# A minibinder against eIF4E from Harpellales

The target is eukaryotic translation initiation factor 4E from Harpellales.

Target sequence: MAAVDDSIKTVFTEPVNYNVVHPLQNEWTLWYDNPNKKTSQQNWTQNLKELVTVRTVEDFWSVINSTSMVNEIPLGSNYHLFKKGIKPMWEDKANEKGGKWSCTFNRNNADTINDVWINAILALIGENYDSDEICGIVFSNRKVCFRIGLWIKSHSNRPECDKIGAKFKSSMGSAAEKFDYQPHNKGA

Starting binder: MITEKEAEEIYFKAMELLSKGYSPEEVVEILKKEFGIEDMDSKVLNMYYKGMDVNDAIELLLDNRN

Predicted starting complex, target first:
Amino acid sequence: MAAVDDSIKTVFTEPVNYNVVHPLQNEWTLWYDNPNKKTSQQNWTQNLKELVTVRTVEDFWSVINSTSMVNEIPLGSNYHLFKKGIKPMWEDKANEKGGKWSCTFNRNNADTINDVWINAILALIGENYDSDEICGIVFSNRKVCFRIGLWIKSHSNRPECDKIGAKFKSSMGSAAEKFDYQPHNKGA
Amino acid sequence: MITEKEAEEIYFKAMELLSKGYSPEEVVEILKKEFGIEDMDSKVLNMYYKGMDVNDAIELLLDNRN
């Protein structure tokens, strides 16, 4: 079961974009969970699935074109797009002392929410927040609302946290509501 | 069973309390008492202690009771 270096089979194992590849500054991993299965508490980790890691603009669009749009994912489910190596769990070392900037959208935005999400994740992989504090972003489809949350490493650097929040707020558009910062665990 | 209106109220109350700096444990206890949801603490905190975001854990409980 030895791993084979996929650099020798680039067309076969990972598409090489034929001499033109636009690398992302960071690698990003897309995750999905579907807690809407009413199962024991032990099943939440079985429902959290690592789907794919994107490394280039071309990989990113390939993934977008092959996955469901956010207004089509099951109620109760999430997409998570996180820097490679950071799990979308508050207990991950990168997340445990941080939190998220959050906002909600009324469900009557179903016909525009896909564009909001695409713009949000483009801003993320394009490094528009210009900060090492960014961990990832989460889309949540809920009966109550749609929710987008931008996760950051630490809220103790308040000027940086607030600057990220202002950029997040401006990027979400006029339909976004209830902008709040929430520490993942006890806020101290 | 809780109604969709009650679920919405509980959800946004939880967000408000978290933004004020209450811990997940404090939030769950307040919501349990205010809305009379007896197993809220055991179900929500179990998922939270496994690493799930507390808002997702609350929403999962509310979806299962709606």

Every structure and every change in binding described here comes from computation, not from measurement.

## The binder's loops and neighboring helices

We begin with three replacements in the binder: glycine 51 to phenylalanine, glutamate 59 to methionine and asparagine 64 to arginine. Gly51, in a loop, hydrogen-bonds backbone to backbone with the target's Trp90. In helix 4, Glu59 rests against the target's Arg142, and Asn64 has no steady partner.

Predicted binding is weaker than for the starting design, our baseline, and no reliable pose emerges. The loop may need glycine's flexibility, but we cannot separate the three effects.

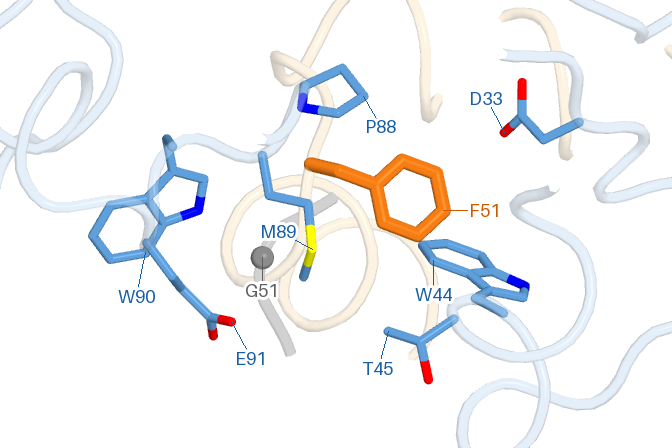
Glycine 51 to phenylalanine near the target's Met89, Trp90 and Glu91, with the old side chain gray, the new one orange and target residues blue. The close-ups each come from a single predicted structure, whose polar contacts are dashed; the description keeps to bonds found in a majority of the models.

Next comes serine 23 to glutamate, at a loop position touching the target's Lys186. This is predicted to weaken binding, and the binder's placement becomes uncertain. An acid beside a lysine sounds attractive, so the contacts offer no clear explanation.

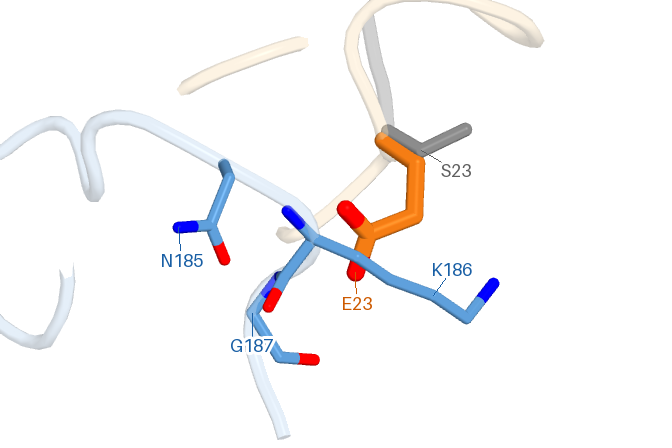
Serine 23 to glutamate, laid onto the earlier pose near the target's Asn185 and Lys186.

Now we combine methionine 52 to leucine, asparagine 55 to lysine and aspartate 56 to phenylalanine. Loop residue Met52 packs against the target's Trp44. In helix 4, Asn55 hydrogen-bonds to the target's Gln182, while Asp56 hydrogen-bonds to its Asn78 and forms salt bridges with its Arg142 and Arg147.

Predicted binding is weaker, with no dependable pose. Removing an acid and adding a base beside arginines could be costly, though no replacement is isolated.

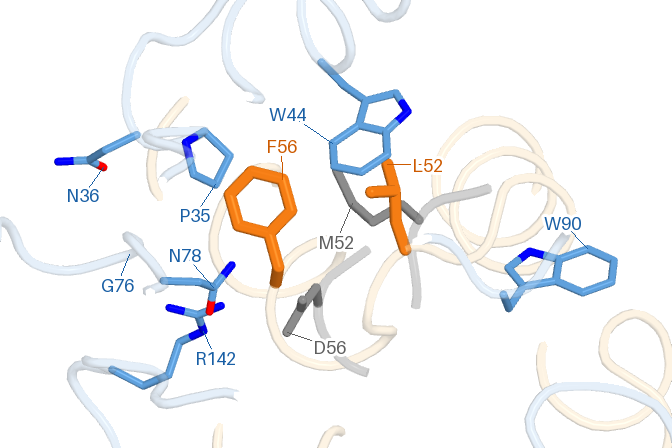
Aspartate 56 to phenylalanine and methionine 52 to leucine, laid onto the earlier pose near the target's Trp44, Asn78 and Arg142.

Leucine 60 to lysine alters a helix 4 residue that lies against the target's Pro35. Predicted binding is essentially unchanged, and we keep the baseline. The lysine only grazes Pro35, while the binder's Lys50 gains a backbone hydrogen bond with the target's Trp44. Leucine's packing here seems dispensable.

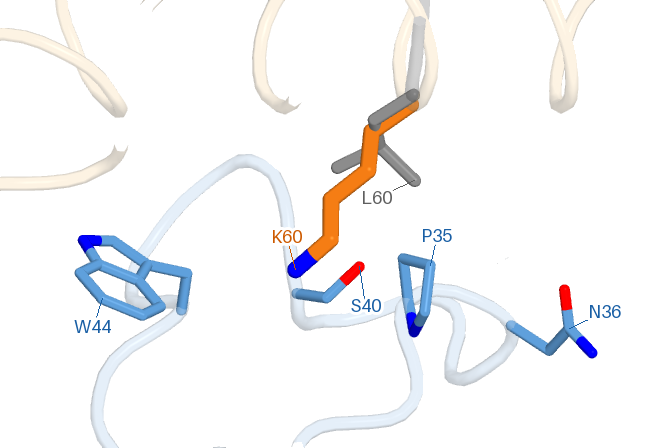
Leucine 60 to lysine near the target's Pro35 and Asn36.

In helix 3, we take tyrosine 48 to leucine. The tyrosine packs on the target's Trp90, makes a backbone hydrogen bond with it, and also hydrogen-bonds to the backbone of the target's His184.

The replacement is predicted to weaken binding and leaves the pose unresolved. Leucine probably cannot stand in for a broad aromatic ring tipped with a hydroxyl.

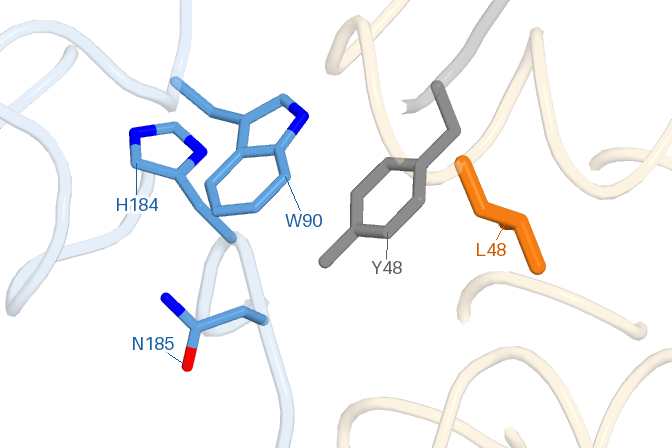
Tyrosine 48 to leucine, laid onto the earlier pose near the target's Trp90 and His184.

Back beside the target's Pro35, we try leucine 60 to alanine. Predicted binding is much stronger, and this variant becomes the baseline.

Alanine packs on the target's Gln41, and the binder's Asp56 now reaches Pro35, though it also approaches the like-charged Asp33 of the target. Since the long leucine and lysine perform alike, a small side chain may let helix 4 settle closer.

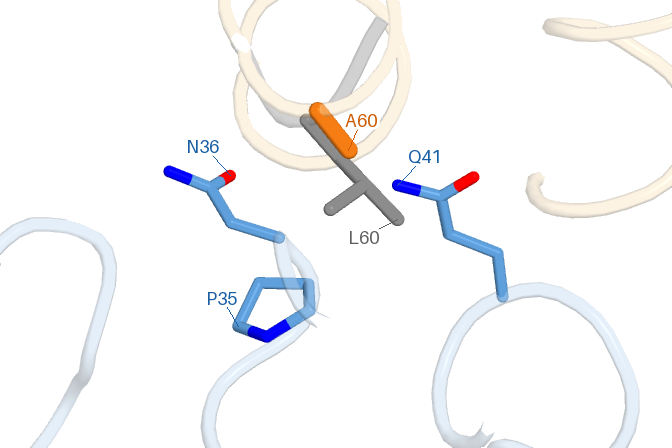
Leucine 60 to alanine near the target's Pro35, Asn36 and Gln41.

## Helix 1 and the target's strands

Methionine 15 to glutamine changes a residue packed against the target's Thr104. It is predicted to strengthen binding, so we carry it forward.

Glutamine lightly brushes the target's Ser102, Thr104, Arg147, Asp180 and Gln182, and the binder's Asn55 shifts its hydrogen bond from the target's Lys100 to Gln182. Such faint contacts do not clearly account for the gain.

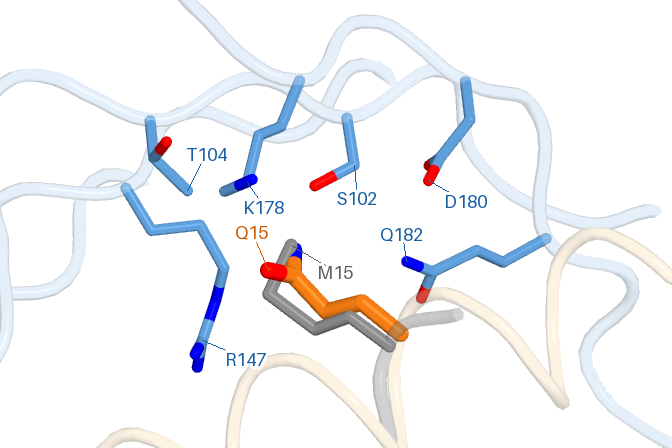
Methionine 15 to glutamine among the target's Ser102, Thr104, Arg147, Asp180 and Gln182.

## Helix 3 and the helix 4 approach

In this baseline, the binder's Lys50 hydrogen-bonds to the backbone of the target's Gln42. With lysine 50 to alanine, predicted binding is weaker. Alanine makes only glancing contact around the target's Gln41 and Trp44, and presumably misses the reach and hydrogen-bonding ability of lysine.

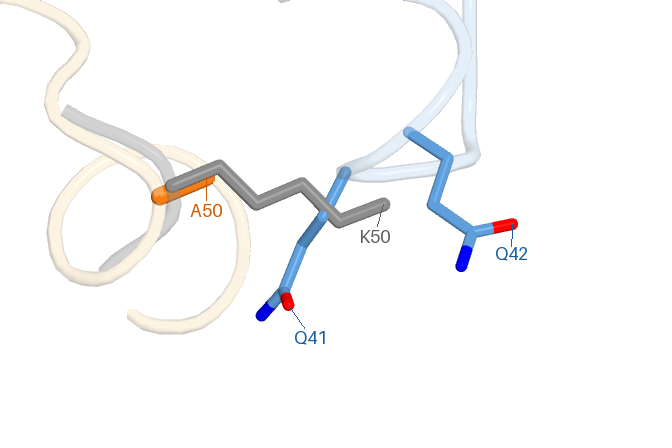
Lysine 50 to alanine near the target's Gln41 and Gln42.

Nearby, methionine 47 to valine replaces a side chain resting on the target's Gln41. Predicted binding is much weaker, and no convincing complex forms in the model. Valine is shorter and branches near the backbone, which may both cost the contact and strain helix 3.

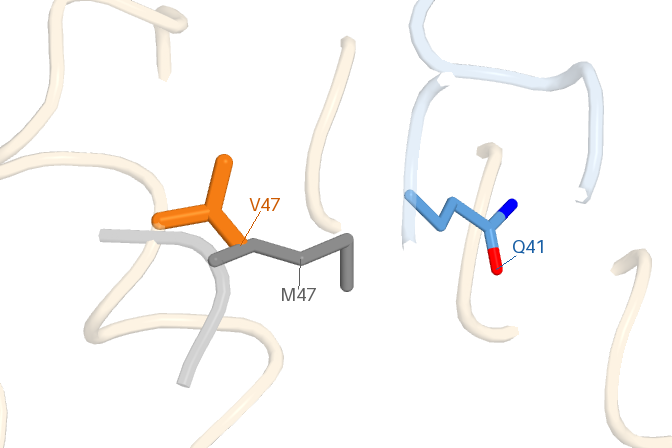
Methionine 47 to valine, laid onto the earlier pose beside the target's Gln41.

Aspartate 56 to glutamate keeps the charge and adds one carbon. The aspartate sits by the target's Pro35 and Asp33, bonding to its Asn78, Arg142 and Arg147.

This is predicted to weaken binding greatly, with no trustworthy pose. Charge alone seems insufficient: the site probably needs the carboxylate at aspartate's exact reach.

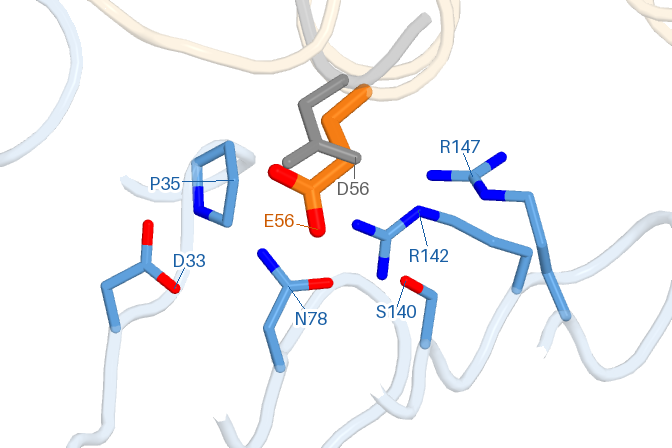
Aspartate 56 to glutamate, laid onto the earlier pose near the target's Asn78, Arg142 and Arg147.

Aspartate 53 to histidine concerns the loop residue that forms a salt bridge with the target's Lys100. Predicted binding is far weaker, and the model cannot place the binder with confidence. A bulkier, mostly neutral ring is likely a poor partner for that lysine.

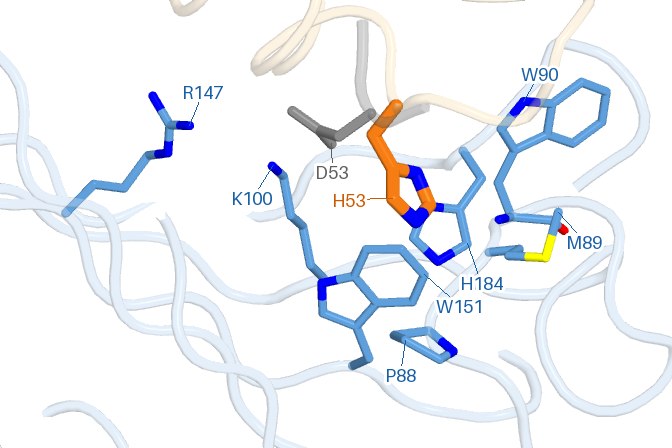
Aspartate 53 to histidine, laid onto the earlier pose near the target's Lys100 and Trp151.

We return to the hydrogen bond with the target's Gln42 backbone, this time with lysine 50 to isoleucine. Predicted binding is much weaker, and the pose is uncertain. Like alanine, isoleucine has no side-chain donor, and its branched bulk may add a further penalty.

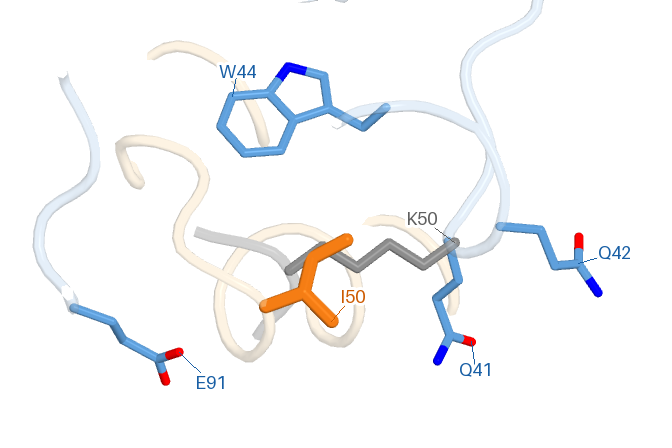
Lysine 50 to isoleucine near the target's Gln41, Gln42 and Trp44.

The next variant joins serine 19 to threonine, glutamate 26 to isoleucine and aspartate 53 to glutamine. Ser19, in helix 1, touches the target's Asp180. Glu26, in helix 2, pairs with the target's Lys186 in this comparison, and Asp53 with its Lys100.

Together they are predicted to weaken binding sharply, leaving no credible pose. Losing the charge at 53 would fit the histidine result, but the other replacements may contribute.

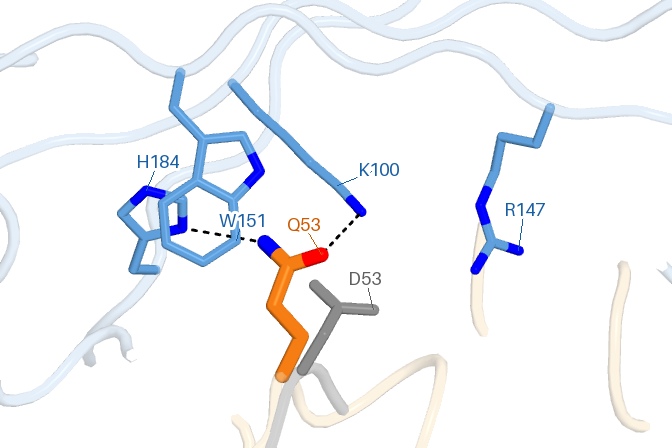
Aspartate 53 to glutamine near the target's Lys100 and Trp151.

## Along helix 4

Asparagine 55 to glutamine lengthens the amide that hydrogen-bonds to the target's Gln182. Predicted binding is stronger, giving us a new baseline.

Glutamine hydrogen-bonds to the target's Lys100 and packs on its Arg147, and the binder's Gln15 gains hydrogen bonds to Arg147 and the backbone of the target's Lys178. The binder's Tyr11, Tyr48 and Asp56 give up hydrogen bonds, so the benefit may come from a broader resettling.

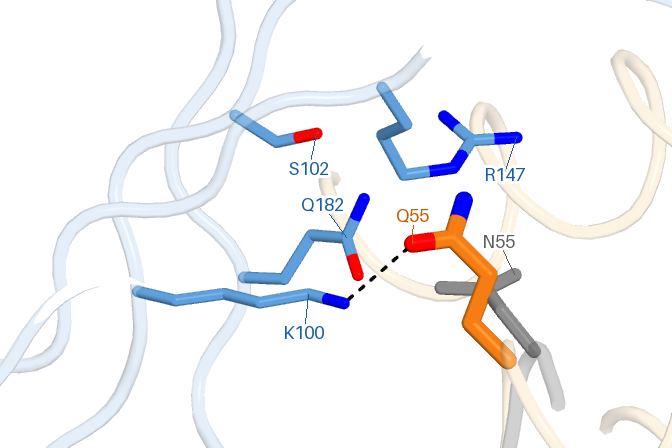
Asparagine 55 to glutamine among the target's Lys100, Arg147 and Gln182.

Then we try asparagine 64 to tryptophan. The asparagine now lies against the target's Asn36 and hydrogen-bonds to its backbone. For this variant, predicted binding is much weaker.

Tryptophan keeps that bond and packs on the target's Gln41, but the binder's Met47 loses Gln41, and its Gln15 and Asp63 lose hydrogen bonds. The large ring may displace more useful contacts.

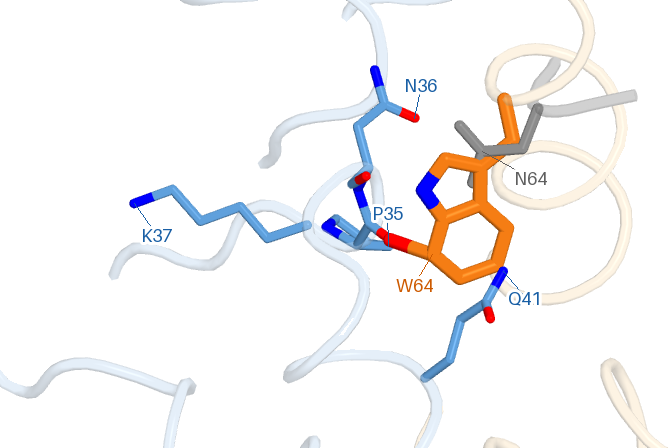
Asparagine 64 to tryptophan near the target's Asn36 and Gln41.

## The face of helix 1

Here we combine glutamine 15 to phenylalanine, glutamate 26 to aspartate and arginine 65 to lysine. Gln15 hydrogen-bonds to the target's Arg147, Asp180 and Lys178 backbone. Glu26 pairs with the target's Lys186, while Arg65 has no lasting contact. The combination is predicted to strengthen binding and becomes the baseline.

Phenylalanine packs across the target's Ser102, Thr104 and Lys178, with a backbone hydrogen bond to its Gln182. The binder's Tyr11 and Tyr48 recover hydrogen bonds, while its Gln55 loses the one to Lys100. Neither Asp26 nor Lys65 holds the target steadily, so the ring is a plausible, though unproven, source of the gain.

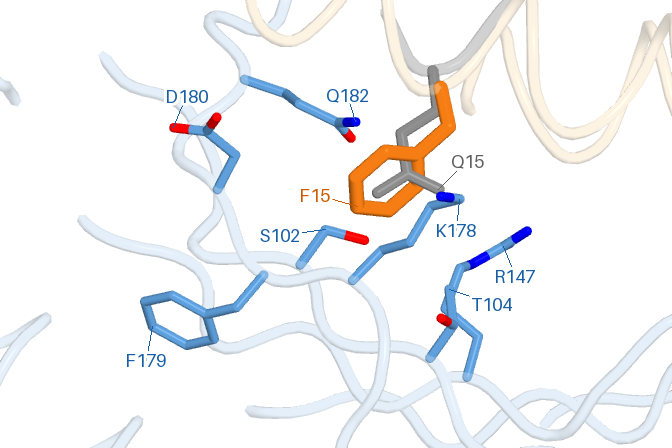
Glutamine 15 to phenylalanine near the target's Ser102, Thr104, Lys178 and Gln182.

Phenylalanine 15 to aspartate puts an acid where that ring covers the target's Ser102, Thr104 and Lys178. Predicted binding is far weaker.

Aspartate forms a salt bridge with the target's Arg147 and a hydrogen bond to its Gln182, but the packing disappears, as does the salt bridge from the binder's Glu59 to the target's Arg142. Methionine, glutamine and phenylalanine are all longer and neutral, which this patch seems to prefer.

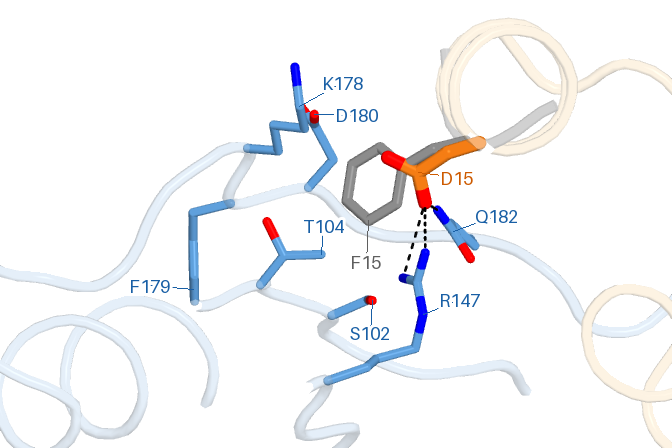
Phenylalanine 15 to aspartate near the target's Thr104, Arg147 and Gln182.

## The interface as a whole

The best design carries Phe15, Asp26, Gln55, Ala60 and Lys65. Its modelled interface is confident, and its predicted binding is much stronger than the starting design's.

Final binder: MITEKEAEEIYFKAFELLSKGYSPEDVVEILKKEFGIEDMDSKVLNMYYKGMDVQDAIEALLDNKN

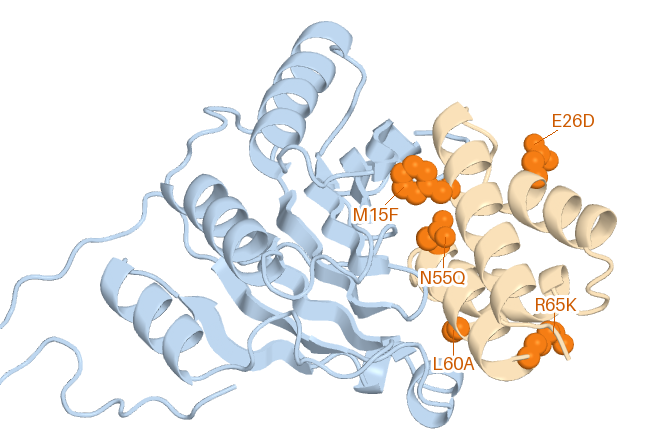
The final complex, with the target pale blue, the binder pale orange and side chains that differ from the start as orange spheres.

The predictions favor aspartates at binder positions 53 and 56, facing the target's Lys100, Arg142 and Arg147, with glutamine between them at 55. They favor Tyr48 against the target's Trp90, with Gly51 retained beside it, and the long Met47 and Lys50 toward the target's Gln41 and Gln42. Position 60 does best with a small side chain. Position 15 suits a sizeable neutral one over the target's Thr104, phenylalanine in the best design.

They argue against acids at 15 or 23, leucine at 48, valine at 47, alanine or isoleucine at 50, and tryptophan at 64. Above all, they favor keeping the charge at 53 and both the charge and the length at 56.